# Substitutions in a minibinder against a Vibrio ASCH domain-containing protein

We start with an 83-residue minibinder that lays its first helix against strands and loops of an ASCH domain-containing protein from Vibrio.

Starting design: SLLELGLTDREIDALVDVLGDYIFDLEEYRDEYGVPISAKEVVEIAKILIAAYIKKFLAEKGINVTEEEAIEYAEELYNDLMQ

Target sequence: MFESVDFESVTRGSRRASTNEPVTITHSTKKNGTQEHIYRLSRNTLDKLSLVYGDRVDILYNKEQTVCRIQKVEKGGLKLGQQVKDNENSAALVRVVFRPEIHPDLLTMAKSIRNPERDKCKYGFKDERIEYKEGCLTFELELVD

The predicted pose of the binder on its target:
Amino acid sequence: MFESVDFESVTRGSRRASTNEPVTITHSTKKNGTQEHIYRLSRNTLDKLSLVYGDRVDILYNKEQTVCRIQKVEKGGLKLGQQVKDNENSAALVRVVFRPEIHPDLLTMAKSIRNPERDKCKYGFKDERIEYKEGCLTFELELVD
Amino acid sequence: SLLELGLTDREIDALVDVLGDYIFDLEEYRDEYGVPISAKEVVEIAKILIAAYIKKFLAEKGINVTEEEAIEYAEELYNDLMQ
């Protein structure tokens, strides 16, 4: 009876896209003026790397500071925090105090590419230049905003 | 919704990130100093913080909203964060 009827949804479309990017790096300034890098890994990325919250990682860059590697270590490193402890699908976080003599100045790089008036920036990975190995994520940086 | 105010998905995602960072920082502070607040209270405090941030963010774009509206937007961001 109703097989030929064209229906239109009267609900708004699907929920807007969430931040499900496999990995991002944010360079920003805290209220106290300290600059930091925040690394966010999606839960799916943790699973692909066989990582869990509480695991410790090292963060490495090539000489040109165009490729980042996040790699599990048994000693030292920084702890993968669960962004929201009551969310089993939460992103994992690593927060690093920015030190210009050690870390890439991602904010200055972003200013040279786009808006020079920005006070924070966000990087993801370039196209399909991301590699998942057990305990080791490697990706080429790309400014996403 | 924040989309109806003209914010892009990128801008909304950035706000979701800030909310998640507030929750993370509050949970770390609670655990480090043994503050006796529940996980639910952490979320409510984070919603208040992000509502103030949203109000300032929107004001810089020429959009003025009430405290009640800002809280509603905070709930929207929380729902996005928890999906």

Along that helix, the binder's acidic residues pair with target R16, R40, K85, R95 and K122. Binder F24 rests against target G81, Q82, Q83 and L93, while binder I23, joined by L81 and M82 from the third helix, covers target V84. Every effect reported here rests on a model's assessment of a computed interface, with nothing measured. Each trial modifies the best design so far, which we call the parent.

1. I12M+D21F leaves predicted binding about the same. Binder position 12 lets go of target R16, and position 21 trades a salt bridge with target R40 for packing against T26 and I38. Gains and losses may cancel, and we keep the parent.

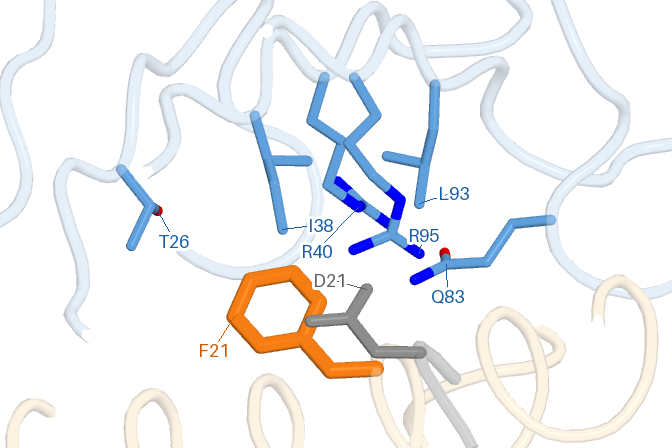
D21F near target T26, I38 and R40, with the old side chain gray, the new one orange and target residues blue. Each close-up shows one of several predicted models, with close polar atoms joined by dashes; some don't hold up in repeat predictions, and the text doesn't count them.

2. D21N performs on a par with the parent in silico. The neutral amide gives up the bridge to target R40 and only grazes its surroundings. The binder shifts, moving contacts from target R16 to R15. That bridge seems dispensable, but the parent stays.

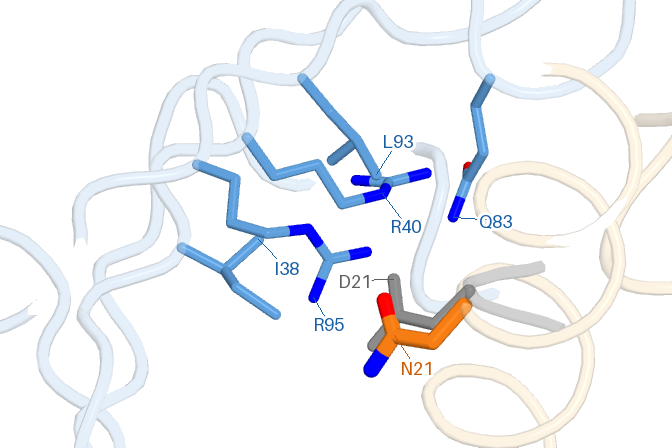
D21N among target I38, R40, Q83, L93 and R95.

3. With G20E+E27Q, predicted binding is weaker. In the parent, G20 just brushes target Q83, and E27 hydrogen-bonds to the backbone of target K85. The variant cannot be placed reliably, so contacts cannot tell us which substitution is responsible.

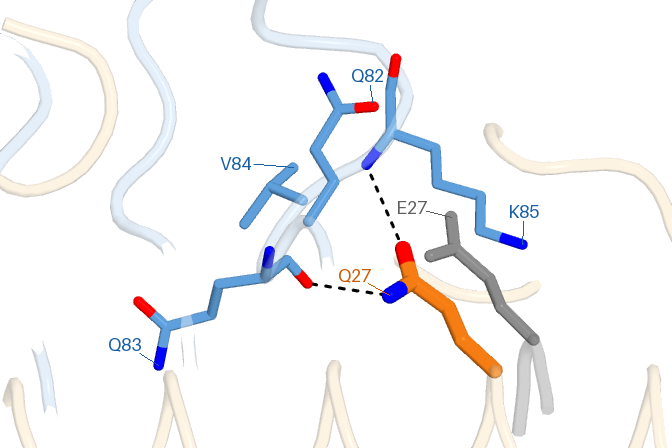
E27Q beside target Q82, Q83, V84 and K85.

4. G20E alone makes predicted binding far weaker. Again no dependable pose emerges. Glycine presumably lets the helix lie close to target Q83, where a long, charged side chain would not fit.

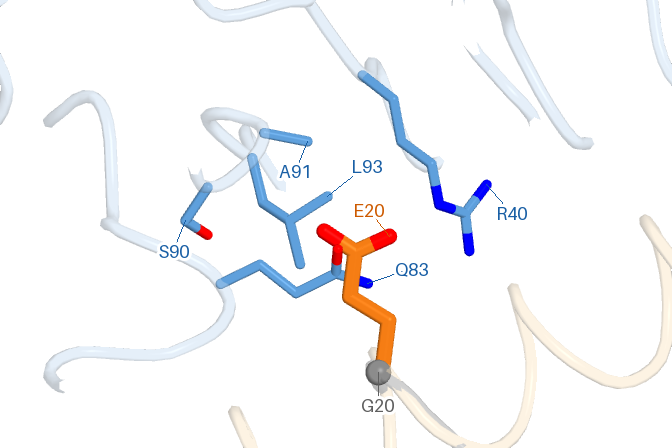
G20E laid onto the parent's pose, near target R40, Q83 and L93.

5. D80W makes little difference to predicted binding. On the binder's third helix, a salt bridge to target R16 gives way to packing against target R15, which binder Q83 stops touching. This looks like an even exchange, and we do not carry it forward.

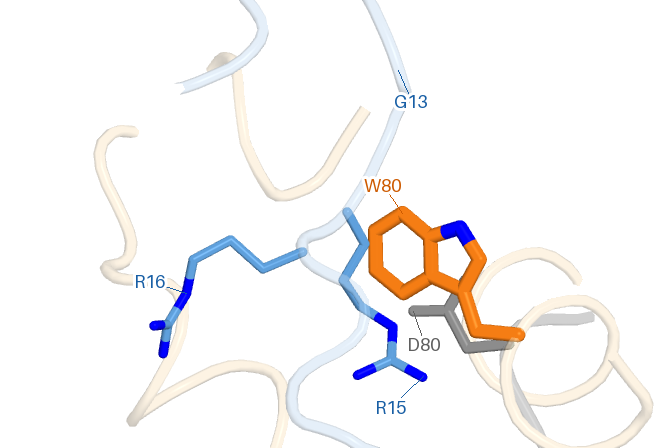
D80W with target G13, R15 and R16.

6. A14D+E27Q outperforms the parent in silico and replaces it. Binder A14 has no lasting contact, whereas D14 forms a salt bridge with target K122. Binder Q27 keeps the hold on target K85 and adds hydrogen bonds to the backbone of target Q82 and Q83, plausibly because an amide can donate bonds that a carboxylate cannot. Neither substitution is tested alone, so the credit stays with the pair.

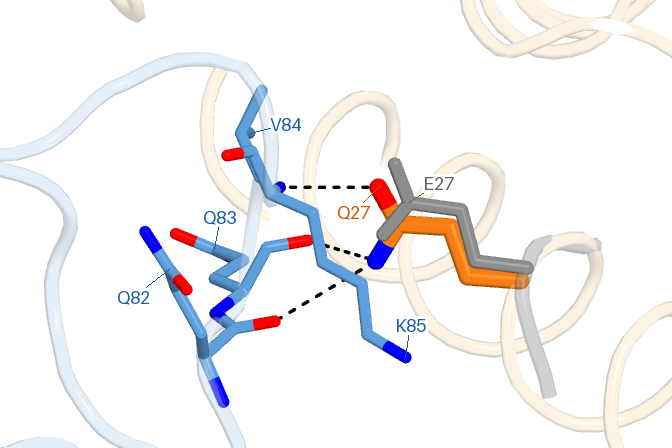
E27Q along the target stretch from Q82 to K85.

7. After L3W, predicted binding is essentially unchanged, and the parent stands. Leucine and tryptophan both lean on target R15 from the binder's opening loop, so the larger ring appears to add nothing useful.

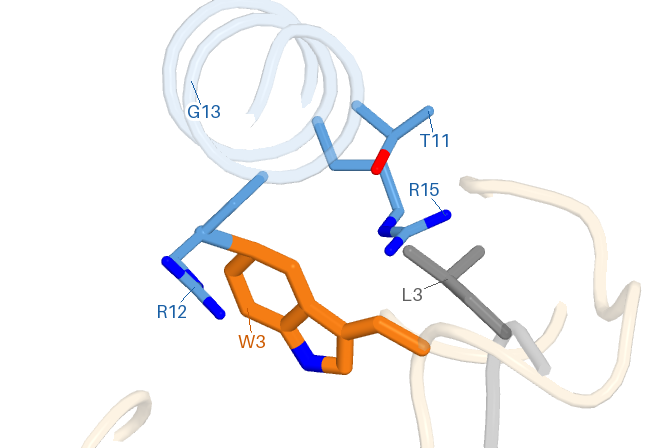
L3W near target T11, R12, G13 and R15.

8. I23L underperforms in silico. Both side chains sit against target V84, so the contacts do not explain the loss. Perhaps isoleucine, branching closer to the backbone, fits that valine more snugly.

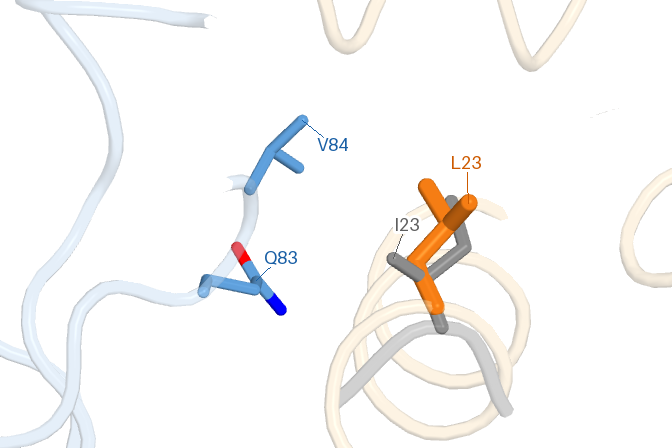
I23L facing target Q83 and V84.

9. L3Q leaves predicted binding level, and we set it aside. Glutamine lies against target R15 just as leucine does. With aliphatic, aromatic and polar side chains faring alike, this binder position looks permissive.

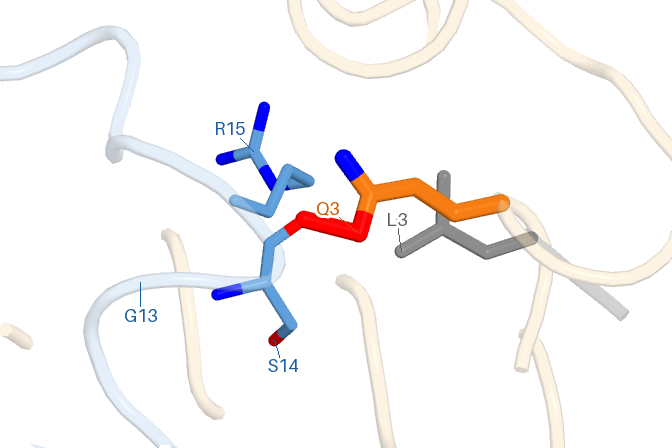
L3Q beside target G13, S14 and R15.

10. With R30Q, predicted binding is stronger, giving us a new parent. Binder R30 holds a positive charge near target K85, while Q30 makes no persistent contact. Relieving that repulsion probably lets the target loop settle closer: binder A39 now touches its K85 and D86, and binder Q27 its V84. The gain comes despite lost salt bridges from binder D14 to target K122 and binder D17 to target R40.

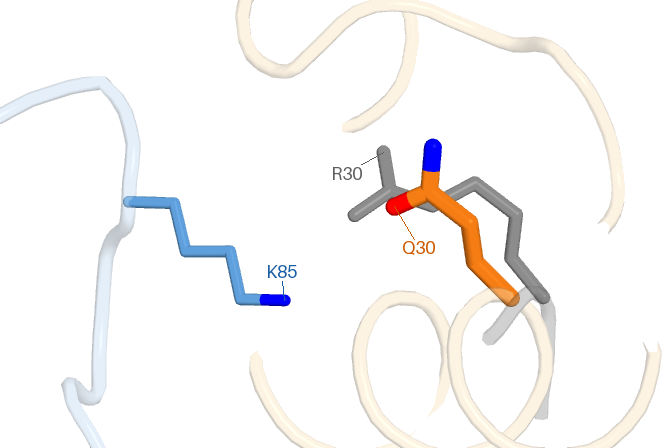
R30Q and target K85.

11. D17E+F24M underperforms by a wide margin in silico. Binder E17 reaches target K120 as well as K122, but M24 loses the ring's contacts with target G81 and Q82. Poorer coverage of that strand is a plausible cause, though we cannot separate the two substitutions.

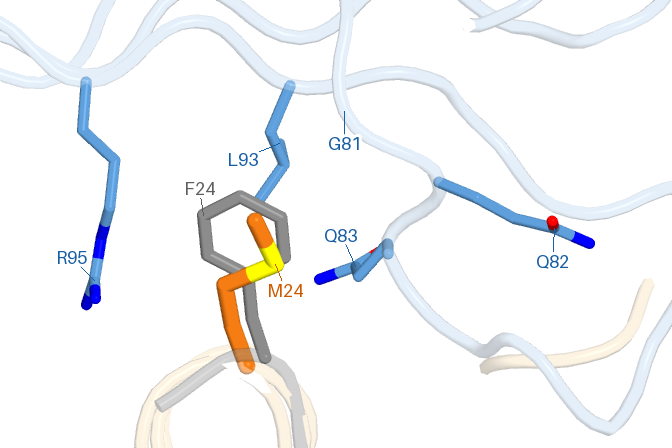
F24M against target G81, Q82, Q83, L93 and R95.

12. R10A weakens predicted binding. The arginine lies against target D145 and hydrogen-bonds to its backbone, and alanine does neither. Farther away, binder A39 and K40 lose their contacts with target D86, suggesting that R10 helps position the whole binder.

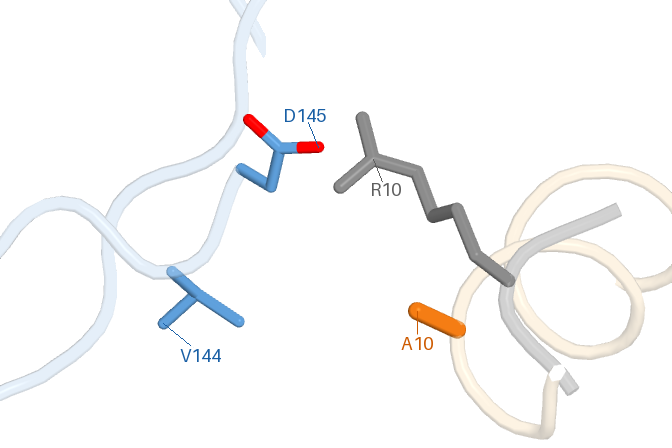
R10A near target V144 and D145.

13. For F24Q, predicted binding is weaker. Glutamine hydrogen-bonds to target R95 and the backbone of target Q83, but of the ring's packing partners it retains only L93. The new polar bonds apparently cannot replace a broad aromatic face.

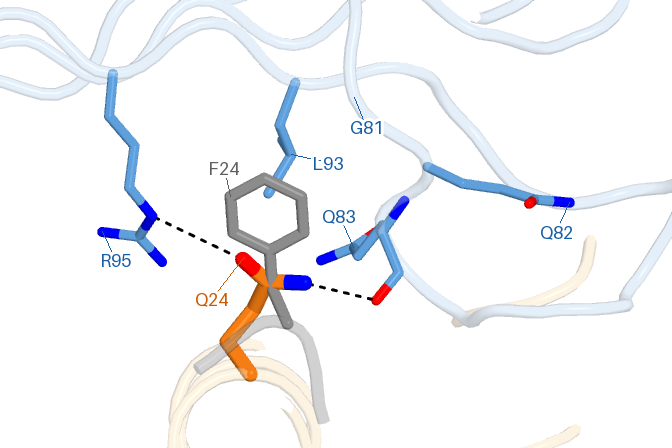
F24Q among target G81, Q82, Q83, L93 and R95.

14. L3Q+I23H underperforms the parent in silico. Binder H23 still meets target V84, but the pose shifts, and binder position 3 moves from target R15 to R16. Since L3Q is neutral on an earlier parent, suspicion falls on histidine, a flat, polar partner for a valine.

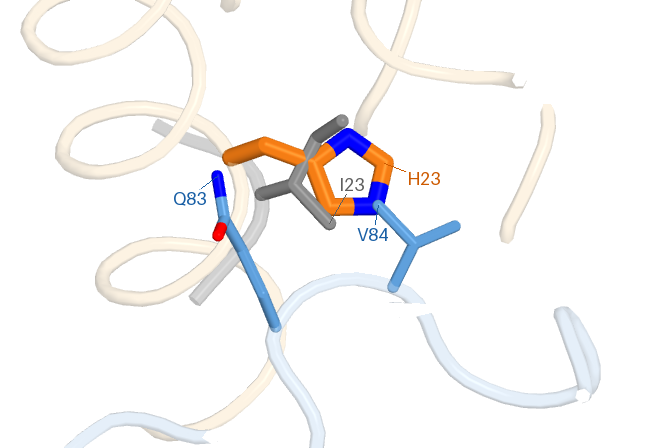
I23H beside target Q83 and V84.

15. R10W+Q27W gives much weaker predicted binding. Binder W10 rests on target V144 and D145, and binder W27 on target K85, but both positions lose their hydrogen bonds to the target backbone. Bulk seems a poor substitute for those bonds, although each substitution's share is unknown.

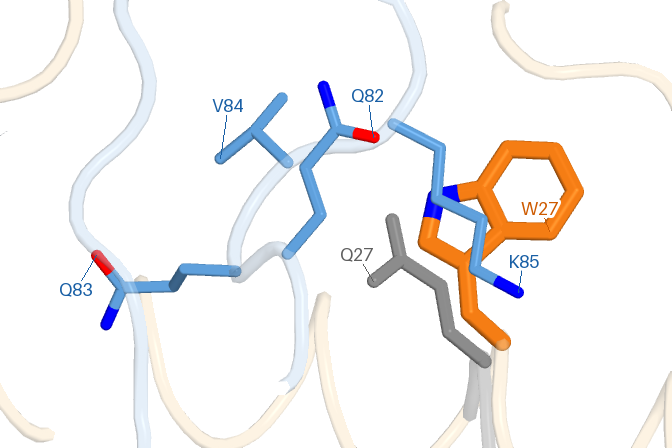
Q27W with target Q82, Q83, V84 and K85.

16. F24W outperforms in silico and becomes the parent. Tryptophan touches the same target residues as phenylalanine: G81, Q82, Q83, L93 and R95. Its larger ring probably covers them more fully. Nearby, target R95 switches its salt bridge from binder D25 to D21.

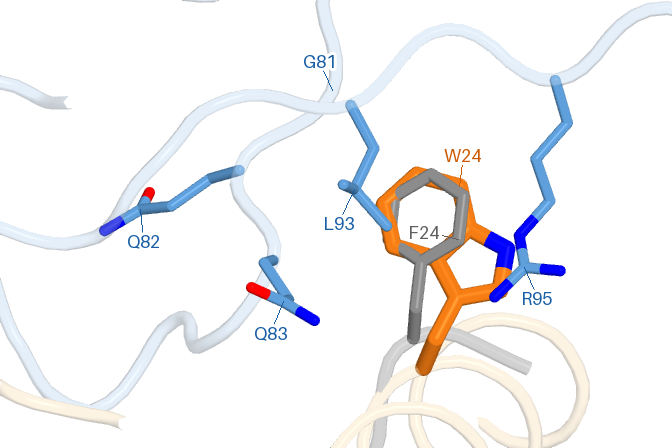
F24W against target G81, Q82, Q83, L93 and R95.

17. D13Y makes predicted binding weaker. Tyrosine touches target A17 and hydrogen-bonds to target K122, but gives up the aspartate's salt bridge with target R15. Binder L3, I12 and D80 lose that arginine too, so D13 may hold it in place for them.

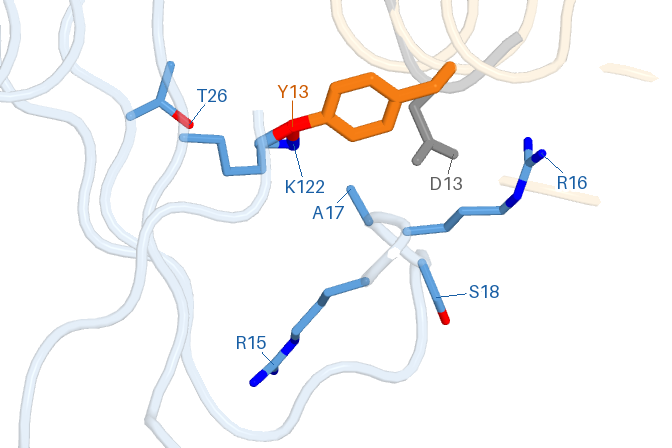
D13Y near target R15, A17 and K122.

The best design overall comes from trial 16 and carries A14D+F24W+E27Q+R30Q. Its predicted binding is far stronger than the starting design's, and its interface is modelled with confidence.

Final design: SLLELGLTDREIDDLVDVLGDYIWDLQEYQDEYGVPISAKEVVEIAKILIAAYIKKFLAEKGINVTEEEAIEYAEELYNDLMQ

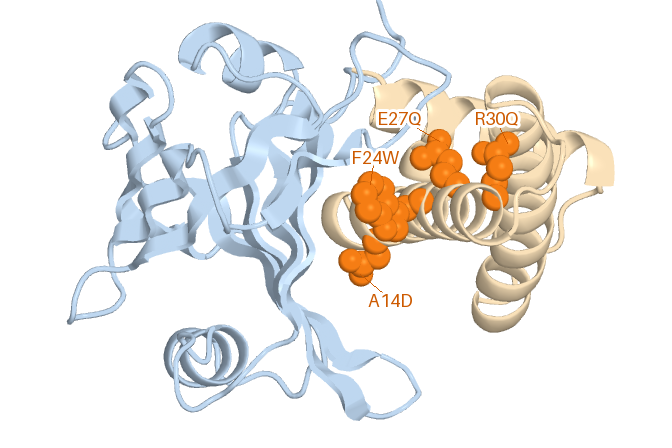
The whole final complex, with the target pale blue, the binder pale orange and side chains that differ from the start as orange spheres.

So what does this target want? The predictions favor a helix lying close along target G81 to K85. On the binder, that means a broad aromatic ring at 24, preferably tryptophan, isoleucine at 23 against target V84, and glycine at 20. They also favor glutamine at 27, bonding to the target backbone, together with aspartate at 14. Binder D13, D14 and D17 meet the basic target residues R15, R118, K120 and K122, while binder R10 reaches target D145. Binder positions 3, 12, 21 and 80 tolerate the changes tried.

The predictions argue against a positive charge near target K85, glutamate at binder position 20, leucine or histidine at 23, and loss of the ring at 24. They also discourage trading the polar contacts at binder positions 10, 13 and 27 for aromatic bulk.